# Mutating a nanobody against a peptidase M15A domain

A leucine on a helix, paired with a second one next door, stood out as a greasy spot in a site rich in glutamates and asparagines. The target was a peptidase M15A C-terminal domain-containing protein, possibly just one domain of it. The structures were computed, and so was every verdict on whether binding rose, fell or held.

Target: MKKYKNFKSSEFDSPDLPGSGENMKDEFMELLQEARNIAGVPFRITSGFRTQAYHDDLSRRGYKTSKSRSAHQDGYAADIHCSDTKTRWIMINAFLLAGFNRIGIGTNFIHIDNAPNKTENRIWTY

Starting nanobody: QVQLVESGGGLVQVGGSLRLSCVVSGSVSKLNNMGWYRQAPGKRREMVADILMGIYPVYAGSVKGRFTISRDNAKKTSYLQMNNVKPEDTGVYYCRLPSRGLYWGQGTQVTVSS

Numbering runs sequentially along each chain, without an antibody scheme. At the start, the binder's Leu52 in CDR2 lay on that pair, target Leu96 and Leu97. CDR1 reached target Gly99 and Glu120, while CDR3 met the helix carrying Glu30, Leu31 and Glu34. Each candidate was made from, and compared with, the best design so far.

## L52G, R96K and L102I

For binding to the target, L52G with R96K and L102I was predicted to be highly detrimental. No reliable pose emerged. Binder Leu52 had covered the leucine pair, while in CDR3, Arg96 had formed a salt bridge with target Glu34 and Leu102 had rested on the same helix. Any of these mutations could have been responsible.

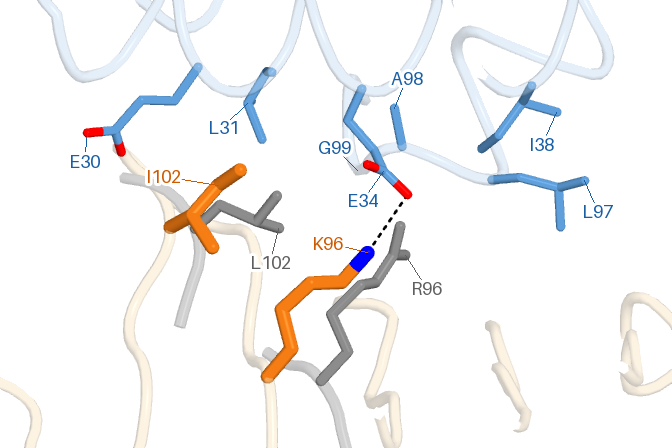
L102I and R96K near target Glu30, Leu31, Glu34 and Leu97, with old side chains gray, new ones orange and target residues blue. Each close-up shows one of several predicted models, with close polar atoms joined by dashes; a bond that most other predictions lack is treated as absent in the text.

## M53G

Predicted binding after M53G: improved. In CDR2, methionine had leaned on target Asn121, whereas glycine hydrogen-bonded to it through the backbone. Removing the side chain probably let the main chain approach this polar partner. M53G was carried forward.

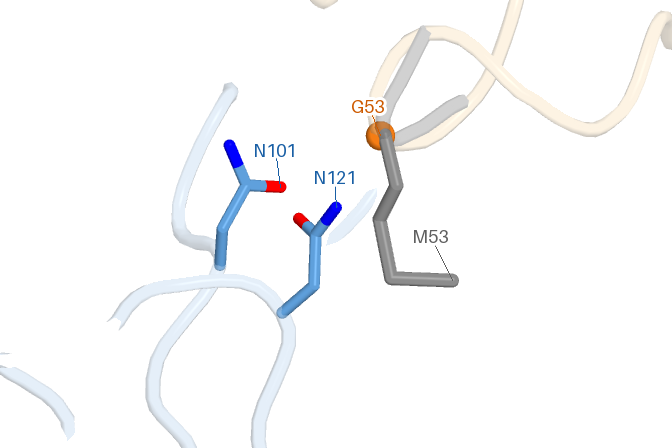
M53G beside target Asn101 and Asn121.

## L52R

The L52R variant's modelled grip was far looser than before. It had no convincing pose. Putting a charge against target Leu96 and Leu97 presumably spoiled a hydrophobic contact.

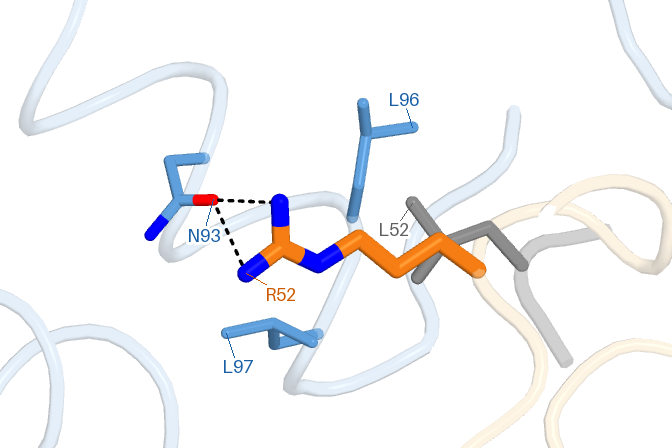
L52R with target Asn93, Leu96 and Leu97.

## N33G, G53K and R96M

Together, N33G, G53K and R96M were computed to be very harmful to binding. The complex could not be placed with confidence. Binder Asn33 in CDR1 had hydrogen-bonded to the backbone of target Leu96, and Arg96 to that of Leu97. Glycine and methionine side chains cannot do this, and lysine restored bulk at binder position 53, so no single cause stood out.

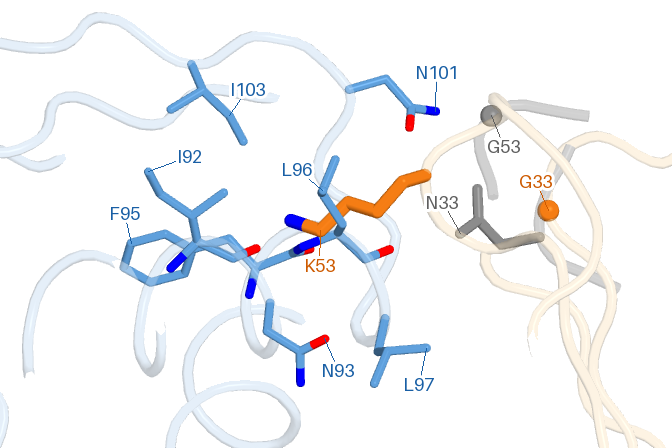
G53K and N33G, laid onto the earlier design's pose, near target Leu96, Leu97 and Asn101.

## L31Y, Y56F and P98A

Expected binding after L31Y, Y56F and P98A: improved. In CDR1, Leu31 had lacked a steady partner, but tyrosine lay against target Glu120 and Asn121. Binder position 56 stayed out of contact, and alanine at 98 only grazed a surface proline had pressed on.

Binder Ser29 gained a hydrogen bond to target Glu120, while Lys30 and Arg96 lost their salt bridges. The tyrosine was a plausible contributor but was not isolated. All three mutations were kept.

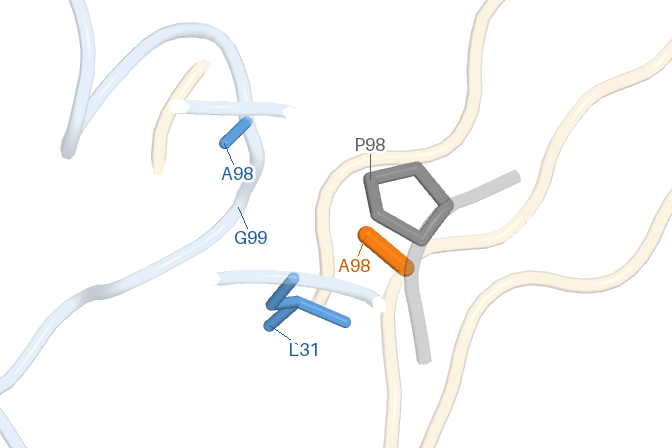
P98A beside target Leu31, Ala98 and Gly99.

## L52W

The L52W variant's predicted hold was looser than before. Tryptophan still covered both target leucines, but the binder's CDR3 contacts shifted: Arg96 regained target Glu34 and Arg100 lost a hydrogen bond to Tyr76. The large ring may have changed how the nanobody sat.

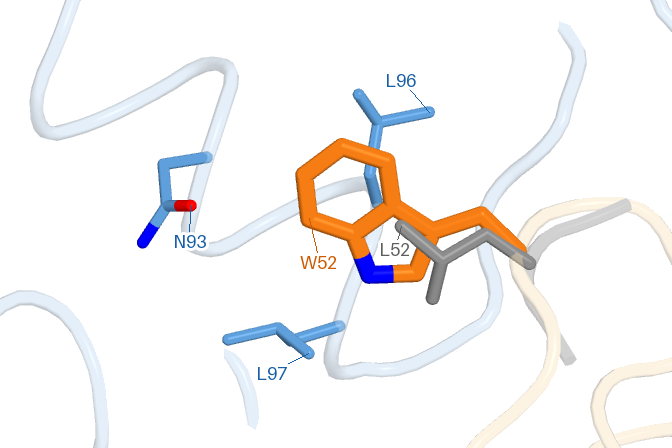
L52W with target Asn93, Leu96 and Leu97.

## L52V

For binding, L52V was predicted to be detrimental. Valine reached target Leu96 but no longer Leu97, and binder Gly53 lost its bond to target Asn121. The side chain was apparently too short to span the pair.

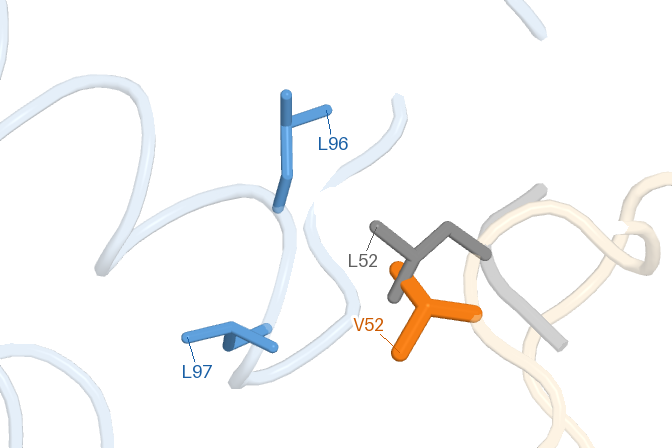
L52V facing target Leu96 and Leu97.

## L52I

Computed binding after L52I: essentially unchanged. Isoleucine touched both target leucines, as leucine had, suggesting that a nonpolar side chain of this size fitted best. Leu52 stayed.

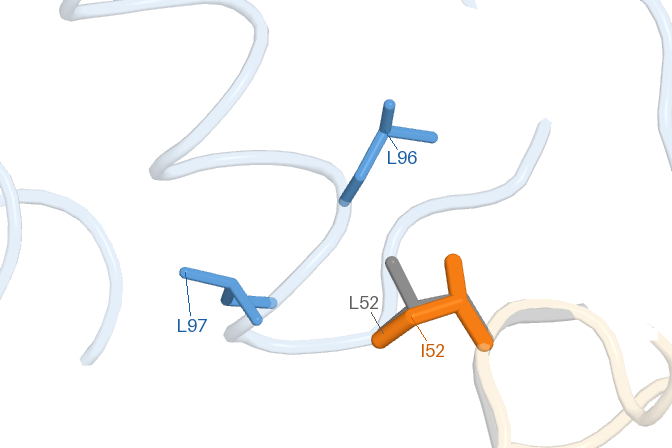
L52I facing target Leu96 and Leu97.

## S99G

The S99G variant's modelled grip was far tighter than before. In CDR3, serine had only brushed target Leu31 and Asn114, whereas glycine made a backbone hydrogen bond to Asn114. Binder Arg96 also recovered its salt bridge with target Glu34 and its bond to the Leu97 backbone. Glycine's small size and conformational freedom probably let the loop settle in. S99G joined the best design so far.

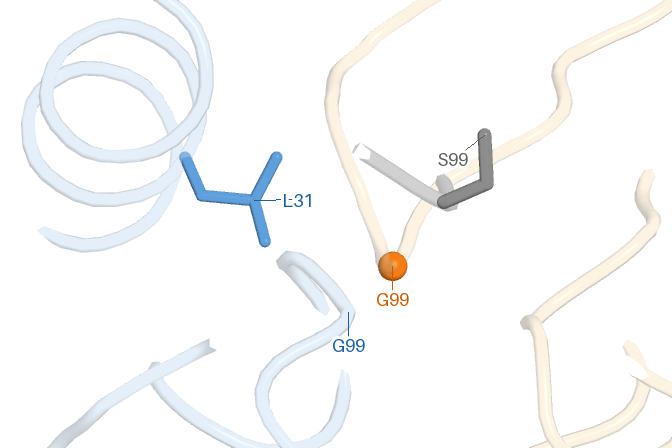
S99G near target Leu31 and Gly99.

## Y31S, G53Y and G101L

For binding, Y31S with G53Y and G101L was predicted to be severely detrimental. No trustworthy pose remained. Serine removed the ring lying on target Glu120 and Asn121, while bulky residues replaced glycines near target Asn121 and, in CDR3, Glu27. Lost packing and crowding were both possible causes.

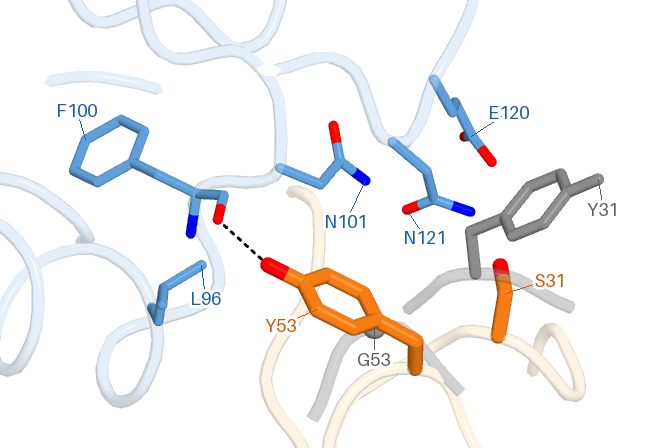
G53Y and Y31S near target Asn101, Glu120 and Asn121.

## Y31M, N33T and R100N

Expected binding after Y31M, N33T and R100N: reduced. Methionine kept neither the tyrosine's packing nor its backbone bond to target Asn101, and threonine lost the bond to the target Leu96 backbone. Binder Asn100 merely rested on target Glu27, where arginine had formed a salt bridge. New hydrogen bonds from binder Lys30 and Asn32 evidently did not compensate.

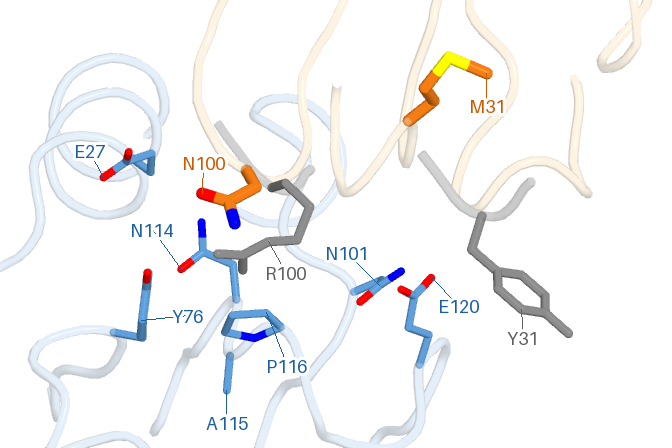
R100N and Y31M with target Glu27, Asn101, Asn114 and Glu120.

## G53R, R100A and L102V

With G53R, R100A and L102V, the computed grip was much looser than before. This was despite binder Arg53 forming a salt bridge with target Glu120, and Val102 still touching the Glu34 helix. Binder Ala100 had no steady contact, and Ser29 and Tyr31 both lost target Glu120. The new arginine may have displaced CDR1, though it was not tested alone.

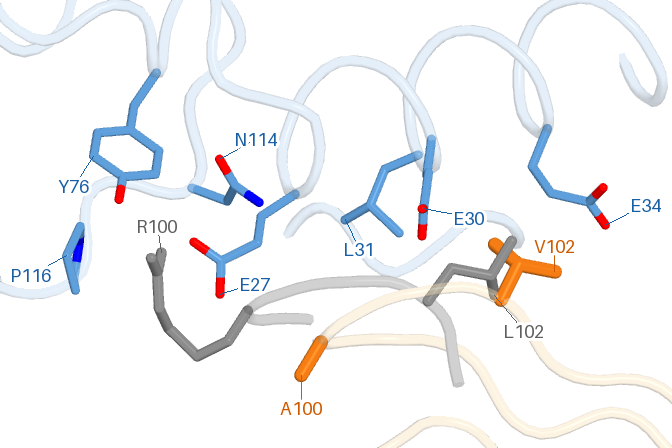
L102V and R100A with target Glu27, Leu31, Glu34 and Pro116.

## R100T

For binding, R100T was predicted to be neutral. Binder Arg100 had paired with target Glu27, hydrogen-bonded to Asn114 and leaned on Pro116, while threonine hardly touched the target. The contacts did not explain the tie, though exposed salt bridges often contribute little. Arg100 stayed.

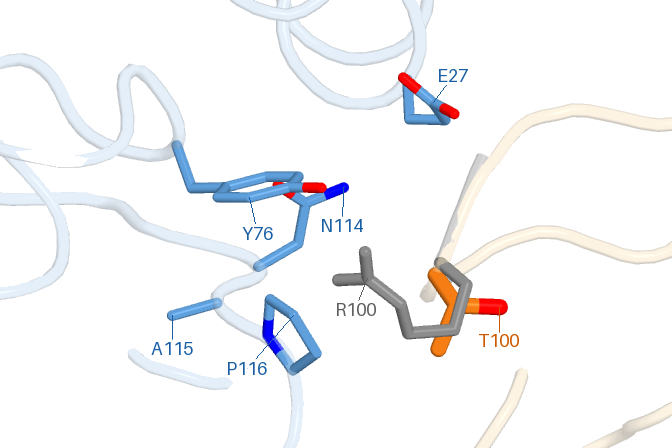
R100T near target Glu27, Asn114 and Pro116.

## V28I, Y31H and F56L

Modelled binding after V28I, Y31H and F56L: about the same. Histidine preserved the tyrosine's contacts and added a hydrogen bond to target Asn121, so a smaller polar ring seemed adequate. Binder positions 28 and 56 remained without steady partners. None of the mutations was kept.

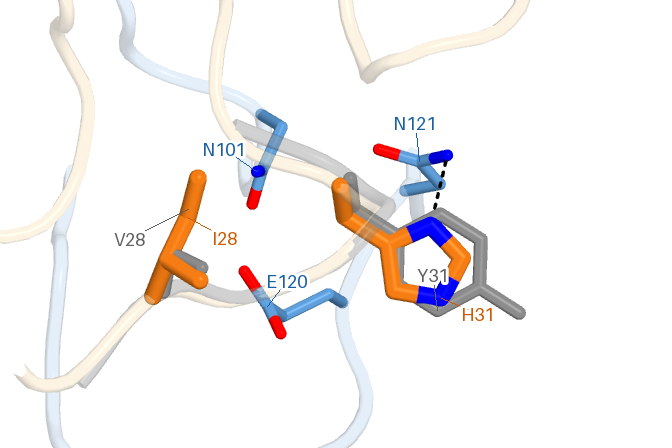
Y31H and V28I with target Asn101, Glu120 and Asn121.

## I55N, A98Y and R100I

The variant with I55N, A98Y and R100I had a far looser predicted hold. Its pose was too uncertain to read. Binder Ile55 in CDR2 had only skimmed target Asn121, and Arg100 had already been replaced without apparent cost. That cast suspicion, without proof, on tyrosine crowding target Ala98 and Gly99.

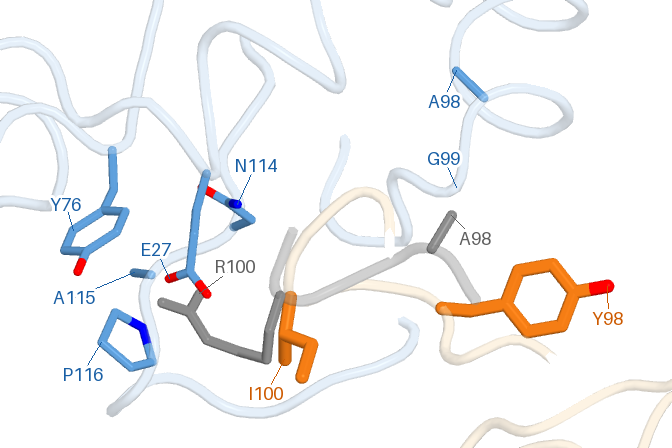
R100I and A98Y with target Glu27, Ala98, Gly99 and Asn114.

## N33F

For binding, N33F was computed to be strongly detrimental. Phenylalanine lay against target Gly99, Phe100 and Asn101 but gave up the bond to the Leu96 backbone. Binder Tyr31, Leu52 and Arg96 lost contacts too, as though the ring had wedged the surfaces apart.

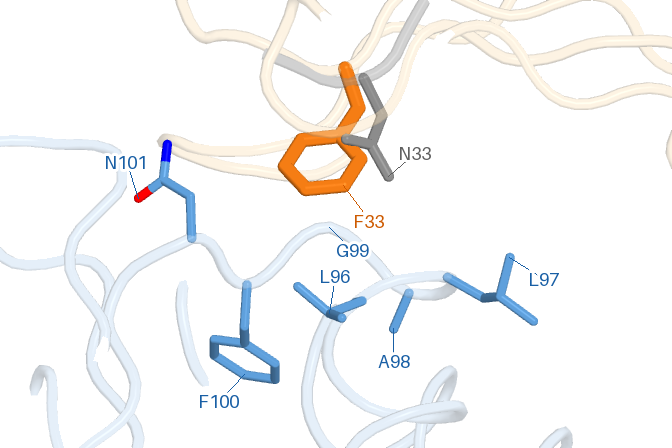
N33F among target Leu96, Gly99, Phe100 and Asn101.

## S29R, Y31I and L52Y

Predicted binding after S29R, Y31I and L52Y: reduced. Binder Arg29 and Ile31 both lost touch with target Glu120, although Lys30 regained its salt bridge there. Binder Tyr52 still covered the leucine pair, but so had tryptophan. Weaker CDR1 contact and an oversized ring could each have contributed.

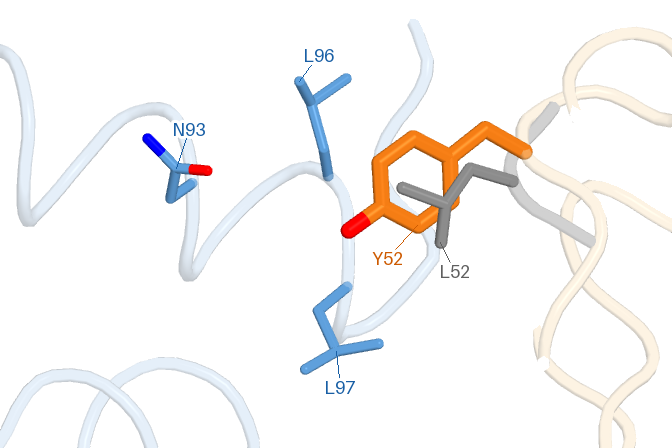
L52Y with target Asn93, Leu96 and Leu97.

## D50E, A98S and G99D

With D50E, A98S and G99D, the expected grip was looser than before. In CDR2, Glu50 only brushed target Leu97, as aspartate had, and binder Ser98 gained a bond to the target Ala98 backbone. However, binder positions 99 and 100 lost their backbone bonds to target Asn114, consistent with the loop preferring glycine at 99.

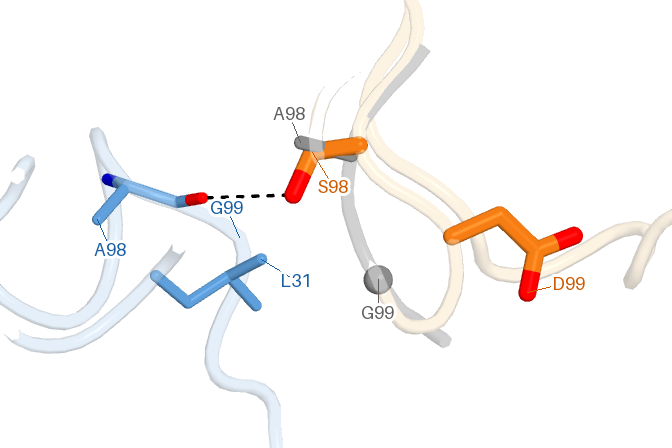
A98S and G99D near target Leu31, Ala98 and Gly99.

## Y31K

For binding, Y31K was predicted to be neutral. Lysine kept the backbone bond to target Asn101 and lay along Glu120 and Asn121, so a ring appeared unnecessary. Tyr31 stayed.

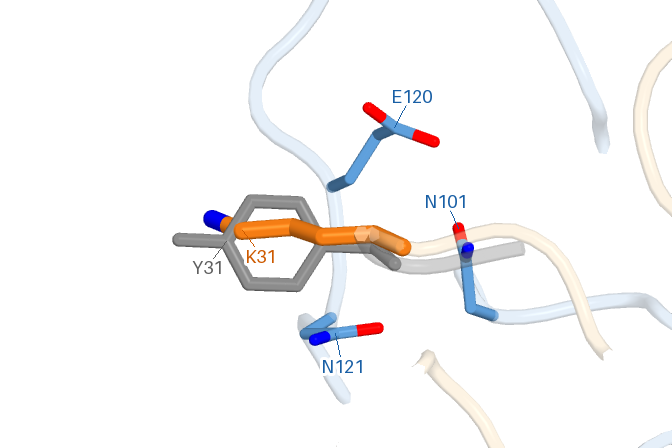
Y31K beside target Asn101, Glu120 and Asn121.

## The overall best design

The S99G candidate finished best, carrying L31Y, M53G, Y56F, P98A and S99G. It was predicted to bind far better than the start, with a confidently modelled interface.

Final nanobody: QVQLVESGGGLVQVGGSLRLSCVVSGSVSKYNNMGWYRQAPGKRREMVADILGGIFPVYAGSVKGRFTISRDNAKKTSYLQMNNVKPEDTGVYYCRLAGRGLYWGQGTQVTVSS

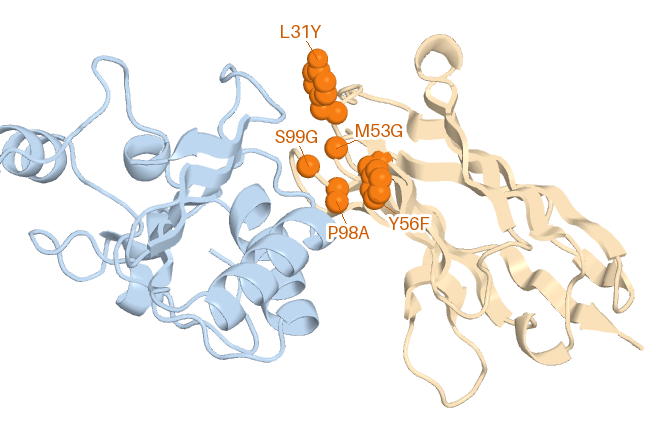
The final complex, with the target pale blue, the binder pale orange and side chains differing from the start as orange spheres.

## What this target wants

The predictions favored leucine or isoleucine at binder position 52, spanning target Leu96 and Leu97, over shorter, aromatic or charged residues. They favored glycine at binder positions 53 and 99, where the backbone bonded to target Asn121 and Asn114.

At binder position 33, asparagine was preferred, bonding to the target Leu96 backbone, and phenylalanine was one to avoid. At position 31, tyrosine, histidine and lysine all lay against target Glu120 and Asn121. Methionine and isoleucine did not, though both came with other mutations.

Binder Arg96 and Leu102 held the target's Glu34 helix and looked worth keeping, but neither was changed alone. Arg100, for all its contacts, could give way to threonine. Overall, the predictions favored a close backbone fit around a modest hydrophobic contact, and extra bulk there tended to cost more than its new contacts repaid.